Target, an archaeal PRC-barrel domain-containing protein (possibly a single domain of it): MAVFANEVMGRDVVDSHNEKLGEITDLIIDKLSGSVTQIVVVLEGNLDPTLLPWDYRDGRMMIPIDDVARISNRIHLRK

Starting antibody Fv: VH: QVQLVESGGVVVQPGGSLRLSCAASGFTFDDHFMHWVRQAPGKGLEWVSLISDDGTKKHYSDSVKGRFTISRDNSKNSLYLQMNSLRTEDTALYYCAKAGLRLIYLTDMDAWGQGTLVTVSS VL: QSVLTQPPSASGTPGQRVTISCSGSSADLAKANFNWYQHLPGTAPKLLIYSNNKRPSGVPDRFSGSKSGTSASLAISGLQSEDEADYYCAAWVPGIGVVFGGGTKLTVL

This is the structural model for those sequences.
Amino acid sequence: MAVFANEVMGRDVVDSHNEKLGEITDLIIDKLSGSVTQIVVVLEGNLDPTLLPWDYRDGRMMIPIDDVARISNRIHLRK
Amino acid sequence: QVQLVESGGVVVQPGGSLRLSCAASGFTFDDHFMHWVRQAPGKGLEWVSLISDDGTKKHYSDSVKGRFTISRDNSKNSLYLQMNSLRTEDTALYYCAKAGLRLIYLTDMDAWGQGTLVTVSS
Amino acid sequence: QSVLTQPPSASGTPGQRVTISCSGSSADLAKANFNWYQHLPGTAPKLLIYSNNKRPSGVPDRFSGSKSGTSASLAISGLQSEDEADYYCAAWVPGIGVVFGGGTKLTVL
Repeated sequence: MAVFANEVMGRDVVDSHNEKLGEITDLIIDKLSGSVTQIVVVLEGNLDPTLLPWDYRDGRMMIPIDDVARISNRIHLRK
Repeated sequence: QVQLVESGGVVVQPGGSLRLSCAASGFTFDDHFMHWVRQAPGKGLEWVSLISDDGTKKHYSDSVKGRFTISRDNSKNSLYLQMNSLRTEDTALYYCAKAGLRLIYLTDMDAWGQGTLVTVSS
Repeated sequence: QSVLTQPPSASGTPGQRVTISCSGSSADLAKANFNWYQHLPGTAPKLLIYSNNKRPSGVPDRFSGSKSGTSASLAISGLQSEDEADYYCAAWVPGIGVVFGGGTKLTVL
């Protein structure tokens, strides 16, 4: 099934135990292929990005799309 | 049941080196961040170091940075602490501790070993 | 100089409610999650409270935690003789790592 990108913005991003990591704020699209390659997540204020396995820049975490397990009313990560 | 068994604590002289080991069982070792925590005689708990589940991220307290190296071998379910340039203030009971699975609680030490005693004495 | 300050001792009688404070000195603790550990002499430490106020499986509900600003509190209701132990608060502080409080020795009278 498919969903519009603007409907996904602001949804909770959760780990495999349904614990909230943050909220999706953007998508990264590869200009050459047109594919979504990453989601952009603003982390919960109590998380230290240096402990997480993803790139963090300017207050935003870049999570590879391959680490997304499914999209519901929340975005579920594989981990 | 989760078990963590530390070993390698002995008496050493100041300036010496020592490697501690922690054998893990009863859980999927490579899914968890791991910690070392120590307690000097008559003192409280002091965090020493952590290592990520895949070993690529390591953090150290300022008191040991540059002297201690944390490592792990996920194929052997083992955590290590290499201690160099030992000082008398490094005398302590050294605990191995397991973090939980949740990405938001990687510093929640939900299982601990009984510790191994390191004595740094002339 | 401690980032987390606890009273060095506390006491109560069986059945009473006791609280142990953990006062943070860093503004970074306003967003932190606090843990509490119970340490009985001669045993491994035990996680008692995580995420400020949550209990792991097997911890009785007479133990409770709370947070206010940069400080945390552990409450023990229905105090029992086996609760005599050292209690440590802890938090992750960015740039430092895990910080423990100095510990509180609880005596059950």

The site combined a hydrophobic patch (Leu21, Leu47, Leu51, Leu52, Pro53, Trp54) with polar residues, including Asp15, His17, Glu19, Asp48 and Lys79. Antibody residues are marked heavy or light and numbered sequentially along each chain, and unmarked residues belong to the target. All structures and effects on binding came from prediction, not measurement.

The first variant was heavy Lys57Arg + light Pro94Ile. The lysine, in CDR-H2, had touched Leu51 and Leu52 and hydrogen-bonded to the Leu52 backbone, while the CDR-L3 proline had grazed Asp48. The predicted binding outcome was a gain over the start, and both edits were kept. The arginine lost that hydrogen bond but also reached Pro53, the isoleucine settled against Asp48, and heavy His59 met Leu51. Broader packing may have outweighed contacts lost in CDR-H3, though neither edit could be credited alone.

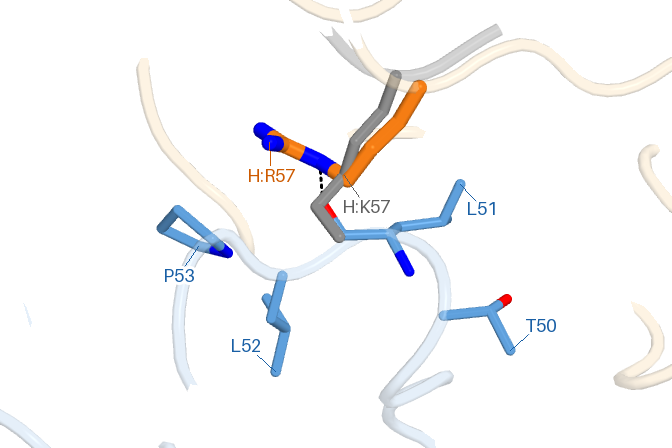
Heavy Lys57Arg beside Leu51, Leu52 and Pro53, with the old side chain gray, the new one orange and target residues blue. Each close-up shows one of several predicted models, with close polar atoms joined by dashes; some don't hold up in repeat predictions, and the text doesn't count them.

Heavy Phe33Val + light Trp92Lys changed two aromatics that lay against Leu51. The tryptophan also touched and hydrogen-bonded to Asp48. I read the prediction as a large loss for binding. No reliable pose emerged, perhaps because both replacements offered Leu51 less hydrophobic surface.

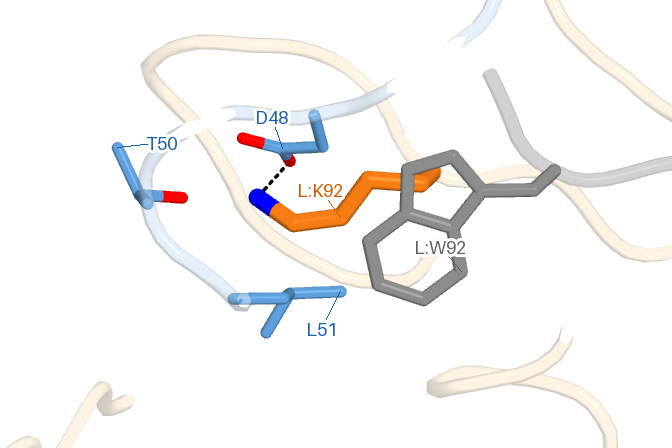
Light Trp92Lys near Asp48, Thr50 and Leu51.

Heavy Asp31Asn altered a CDR-H1 residue with no steady target contact. Judged against the best design so far, it conferred no predicted change in binding and was not kept. The asparagine also stayed clear of the target, so the charge here probably mattered little.

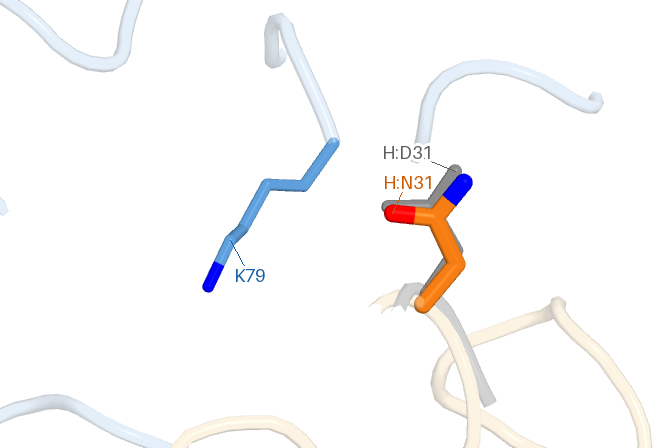
Heavy Asp31Asn, shown with Lys79.

In heavy Asp53Asn + heavy Leu103Glu, the aspartate had formed a salt bridge with Lys79, and the CDR-H3 leucine had nestled among Leu21, Leu52 and Trp54. The interface was predicted to become much weaker, and the antibody could not be placed with confidence. Removing an ion pair and putting a charge in a hydrophobic pocket were both plausible causes.

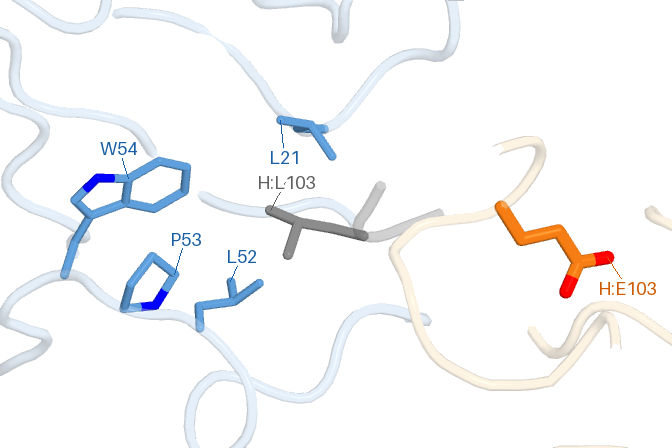
Heavy Leu103Glu, laid onto the earlier design's pose, near Leu21, Leu52 and Trp54.

Heavy Arg57Leu + light Lys31Arg replaced the arginine spanning Leu51 to Pro53 and a CDR-L1 lysine resting on Gly45. The expected effect on affinity was detrimental. Light Arg31 still touched Gly45, but the leucine reached only Leu51, and heavy Phe33 and heavy His59 lost contact with that residue. Thinner coverage of the patch may have contributed.

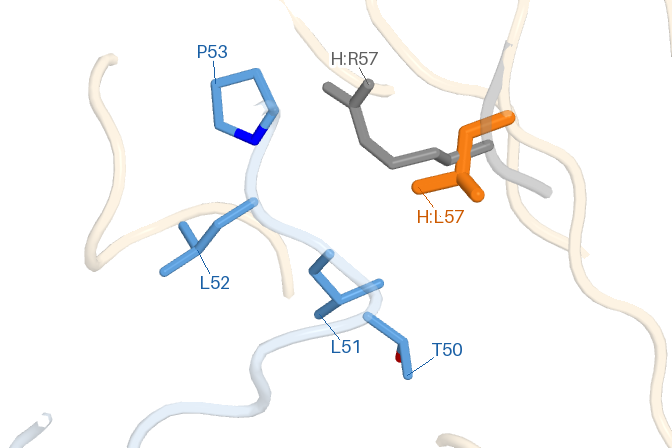
Heavy Arg57Leu beside Leu51, Leu52 and Pro53.

Light Trp92Met changed only the tryptophan against Asp48 and Leu51. Compared with the best design so far, the predicted outcome was a large loss, with no dependable pose. Methionine is hydrophobic but lacks the flat ring and the NH donor, either of which may have been needed.

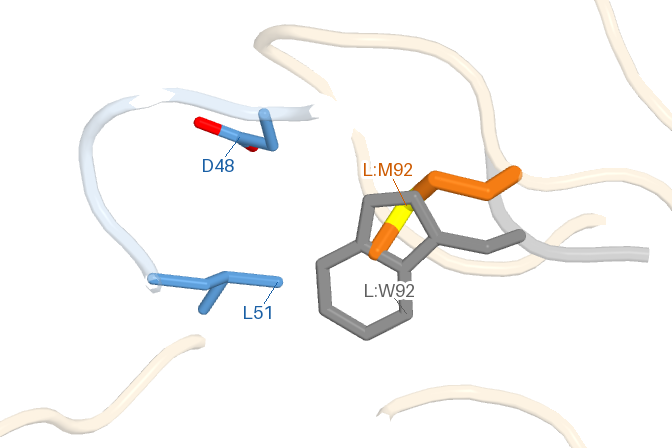
Light Trp92Met near Asp48 and Leu51.

Light Trp92Phe put a different aromatic at that same contact. I took it as a predicted loss for binding, though a milder one than with methionine. The pose was again uncertain. A ring may have recovered some packing, but phenylalanine is smaller than tryptophan and cannot donate a hydrogen bond to Asp48.

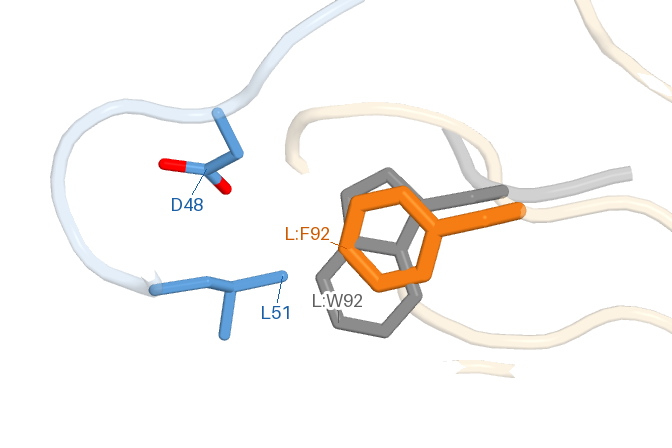
Light Trp92Phe near Asp48 and Leu51.

Heavy Leu103Asp changed only the leucine among Leu21, Leu52 and Trp54. It conferred greatly diminished binding in the prediction and left no trustworthy pose. Burying a carboxylate among nonpolar groups is costly, which could also explain the earlier glutamate result.

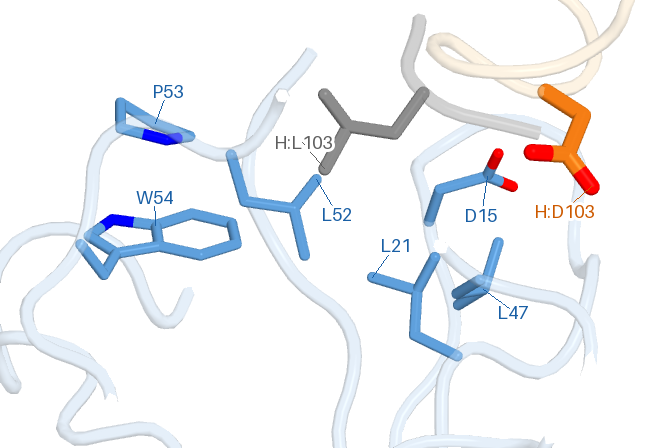
Heavy Leu103Asp, laid onto the earlier design's pose, near Asp15, Leu21, Leu52 and Trp54.

Heavy Leu101Ser replaced a CDR-H3 residue that leaned on His17. The interface was predicted to become stronger, and the edit was carried forward. The serine made no steady contact, but neighboring heavy Arg102 gained a salt bridge with Asp15. The smaller residue may have let the loop sit better against this polar edge.

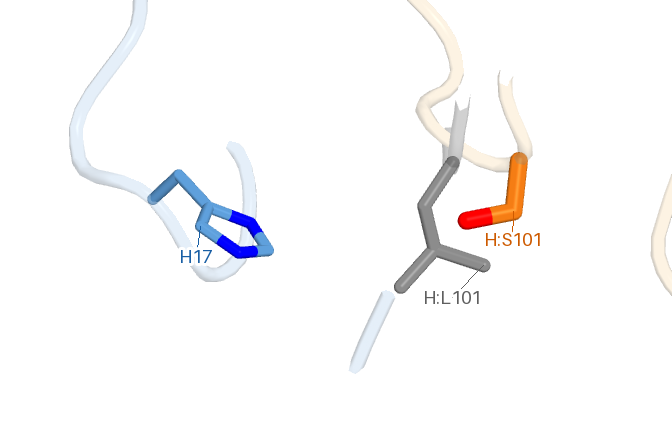
Heavy Leu101Ser near His17.

Heavy Arg102Asn changed the residue that now paired with Asp15 and touched His17. No effect on affinity was expected, and the arginine stayed. The asparagine hydrogen-bonded to His17, heavy Leu103 touched Asp15, and heavy Tyr105 hydrogen-bonded to Glu19. These contacts apparently offset the missing salt bridge.

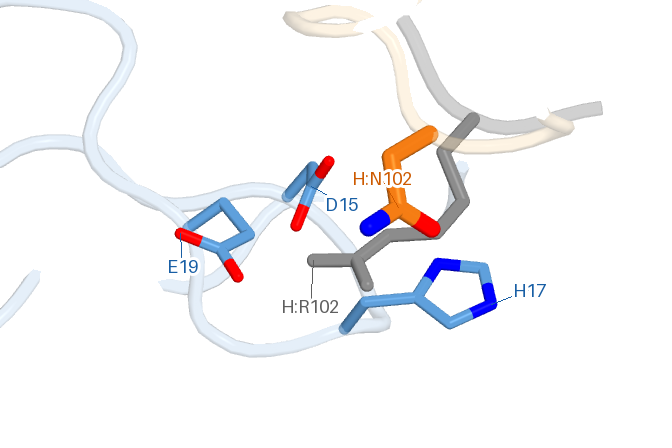
Heavy Arg102Asn near Asp15, His17 and Glu19.

Light Lys31Arg, this time alone, replaced the lysine on Gly45. The computed outcome was a loss against the best design so far. The arginine kept that contact and added a hydrogen bond to the Gly45 backbone, so the contacts did not explain the result. This edit may also have contributed to the earlier loss alongside heavy Arg57Leu.

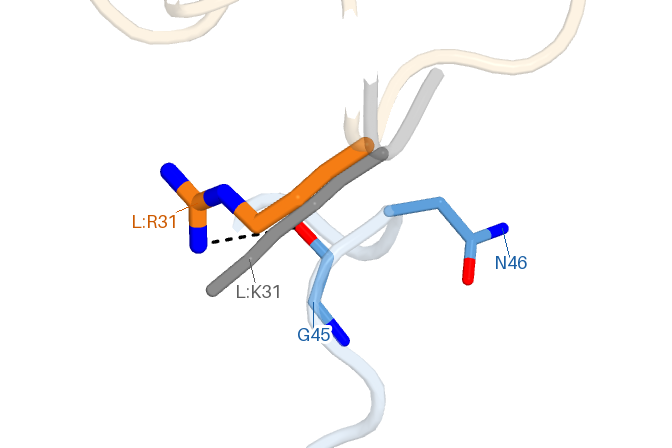
Light Lys31Arg beside Gly45 and Asn46.

Heavy Arg57Phe replaced a side chain that, in the current best design, touched Leu51 and Pro53 and hydrogen-bonded to the Leu51 backbone. I read it as a large predicted loss for binding, with no settled pose. A rigid ring without a polar group may have been unable to serve both the nonpolar surface and the exposed backbone.

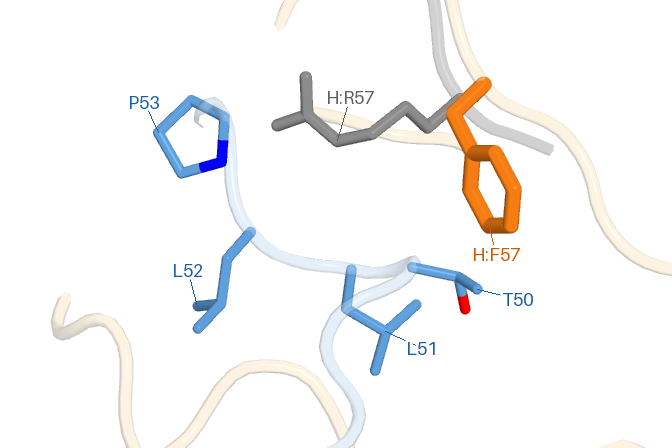
Heavy Arg57Phe near Leu51, Leu52 and Pro53.

Heavy Phe33Leu + heavy Arg102Leu changed the ring on Leu51 and the arginine at Asp15 and His17. The pair conferred sharply diminished predicted binding, and no convincing pose was found. Less cover for Leu51, a nonpolar group beside Asp15, or both could have been responsible.

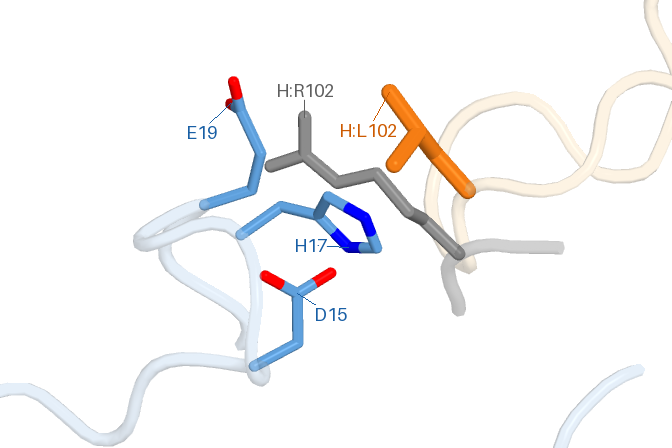
Heavy Arg102Leu near Asp15, His17 and Glu19.

Heavy Arg102Ser altered only that arginine at Asp15 and His17. The interface was predicted to become much stronger, and this became the best design so far. The serine hydrogen-bonded to Asp15 and still touched His17. Heavy Ser101 now hydrogen-bonded to His17, and the heavy Leu103 backbone to Asp15. A very short polar side chain probably let the loop draw closer than arginine or asparagine had allowed.

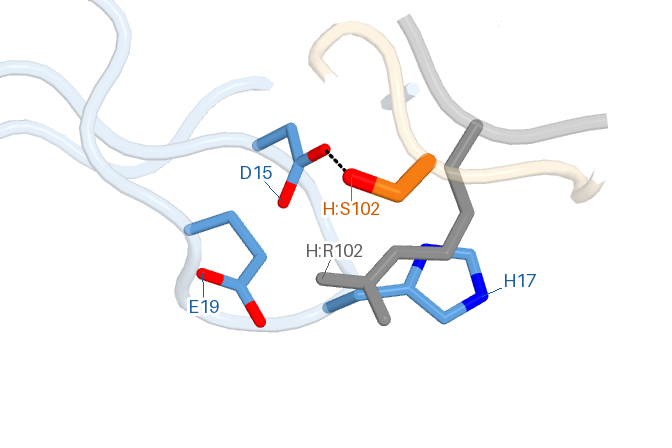
Heavy Arg102Ser beside Asp15, His17 and Glu19.

Heavy Asp30Ser + heavy Met109Leu changed residues in CDR-H1 and CDR-H3, neither in steady contact with the target. The expected effect on affinity was beneficial, and both were kept. The new residues also stayed off the target, leaving the gain unexplained by contacts, though an indirect effect on loop shape or charge was possible.

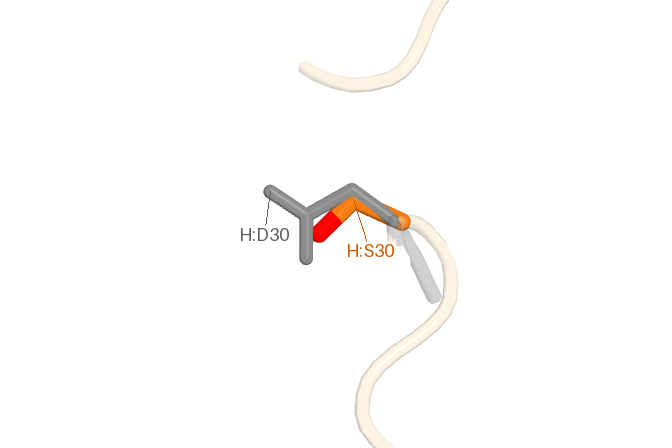
Heavy Asp30Ser, with no target residue close enough to be drawn.

In heavy Leu50Val + heavy Thr107Ile, the leucine had pressed against Leu51 and the threonine had just brushed it. The predicted outcome was a large loss relative to the best design so far. The valine scarcely reached Leu51, the isoleucine made no steady contact, and heavy Arg57 shifted off Leu51. New hydrogen bonds to nearby target backbone apparently could not make up for the looser packing.

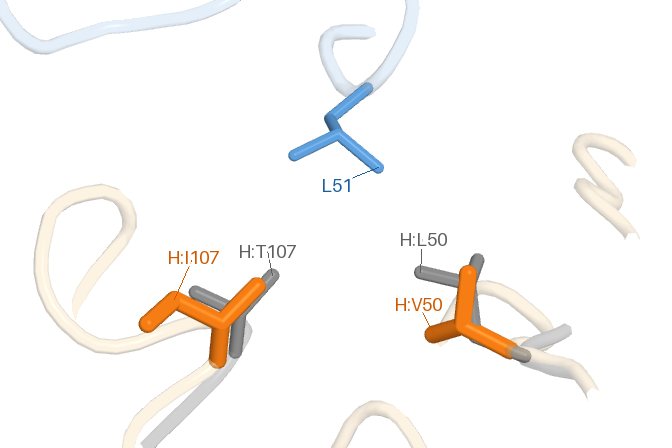
Heavy Leu50Val + heavy Thr107Ile around Leu51.

Heavy Arg57Tyr + light Ile94His replaced the arginine along Leu51 to Pro53, with its backbone hydrogen bond, and the isoleucine on Asp48. I saw the pair as a predicted non-event for binding, and it was not kept. The tyrosine touched only Leu51, which heavy Leu50 no longer reached, while the histidine hydrogen-bonded to Asp48. That bond may have offset lost packing, or tyrosine's hydroxyl may have made it more tolerable than phenylalanine.

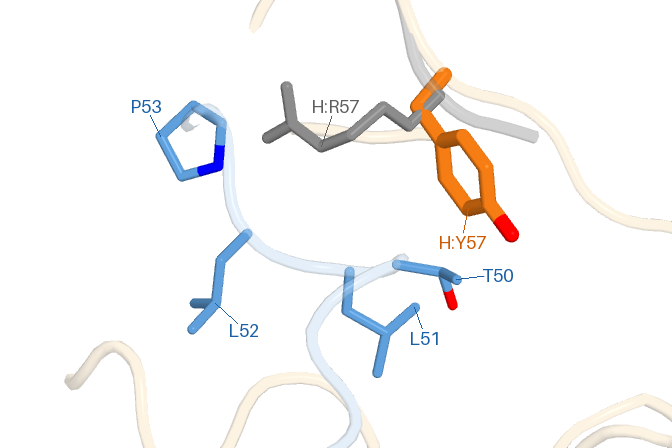
Heavy Arg57Tyr beside Leu51, Leu52 and Pro53.

Heavy Leu106Met changed a CDR-H3 residue lying against Leu51. Judged against the best design so far, it conferred diminished predicted binding. The methionine touched both Leu51 and Leu52, so the contacts gave no clear reason, though its greater flexibility may have carried a cost.

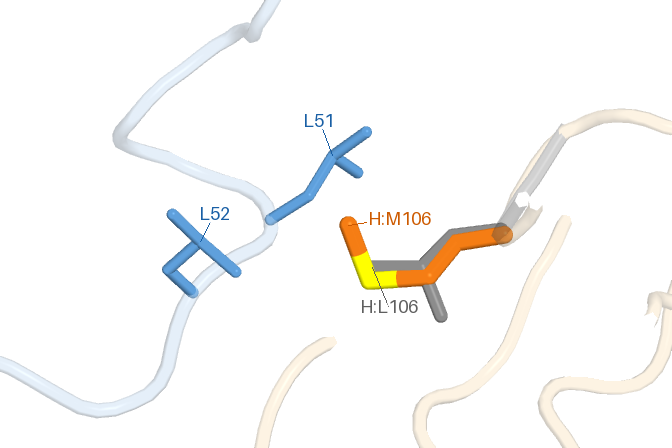
Heavy Leu106Met beside Leu51 and Leu52.

The best design overall carried heavy Asp30Ser + heavy Lys57Arg + heavy Leu101Ser + heavy Arg102Ser + heavy Met109Leu + light Pro94Ile. It had a confidently modelled interface and was predicted to bind far better than the start.

Final antibody Fv: VH: QVQLVESGGVVVQPGGSLRLSCAASGFTFSDHFMHWVRQAPGKGLEWVSLISDDGTRKHYSDSVKGRFTISRDNSKNSLYLQMNSLRTEDTALYYCAKAGSSLIYLTDLDAWGQGTLVTVSS VL: QSVLTQPPSASGTPGQRVTISCSGSSADLAKANFNWYQHLPGTAPKLLIYSNNKRPSGVPDRFSGSKSGTSASLAISGLQSEDEADYYCAAWVIGIGVVFGGGTKLTVL

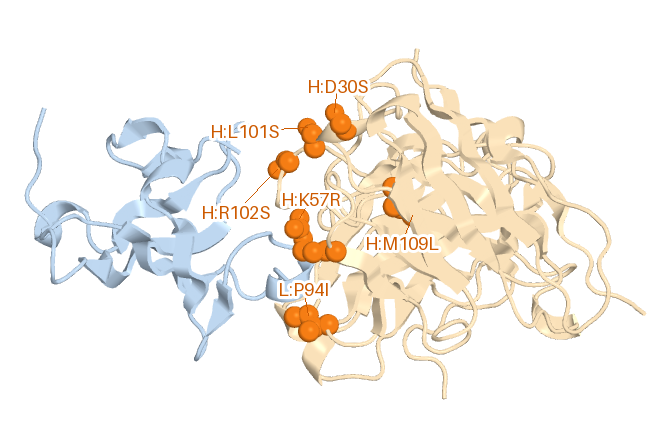
The whole final complex, with the target pale blue, the binder pale orange and side chains that differ from the start as orange spheres.

The predictions favored close hydrophobic packing around Leu51, supplied by heavy Phe33, heavy Leu50, heavy Leu106 and light Trp92, with heavy Leu103 set among Leu21, Leu52 and Trp54. They favored side chains combining nonpolar surface with a hydrogen-bond donor at light 92, where tryptophan met Asp48, and at heavy 57, where arginine lay along Leu51 to Pro53. At the polar edge formed by Asp15 and His17, small serines at heavy 101 and 102 did best. The salt bridge from heavy Asp53 to Lys79 remained, although it was never tested alone.

The predictions argued against an acidic residue at heavy 103, smaller substitutes for light Trp92, phenylalanine at heavy 57, methionine at heavy 106 and arginine at light 31. Shrinking heavy Phe33 or heavy Leu50 also looked unfavorable, but was only tried alongside other edits.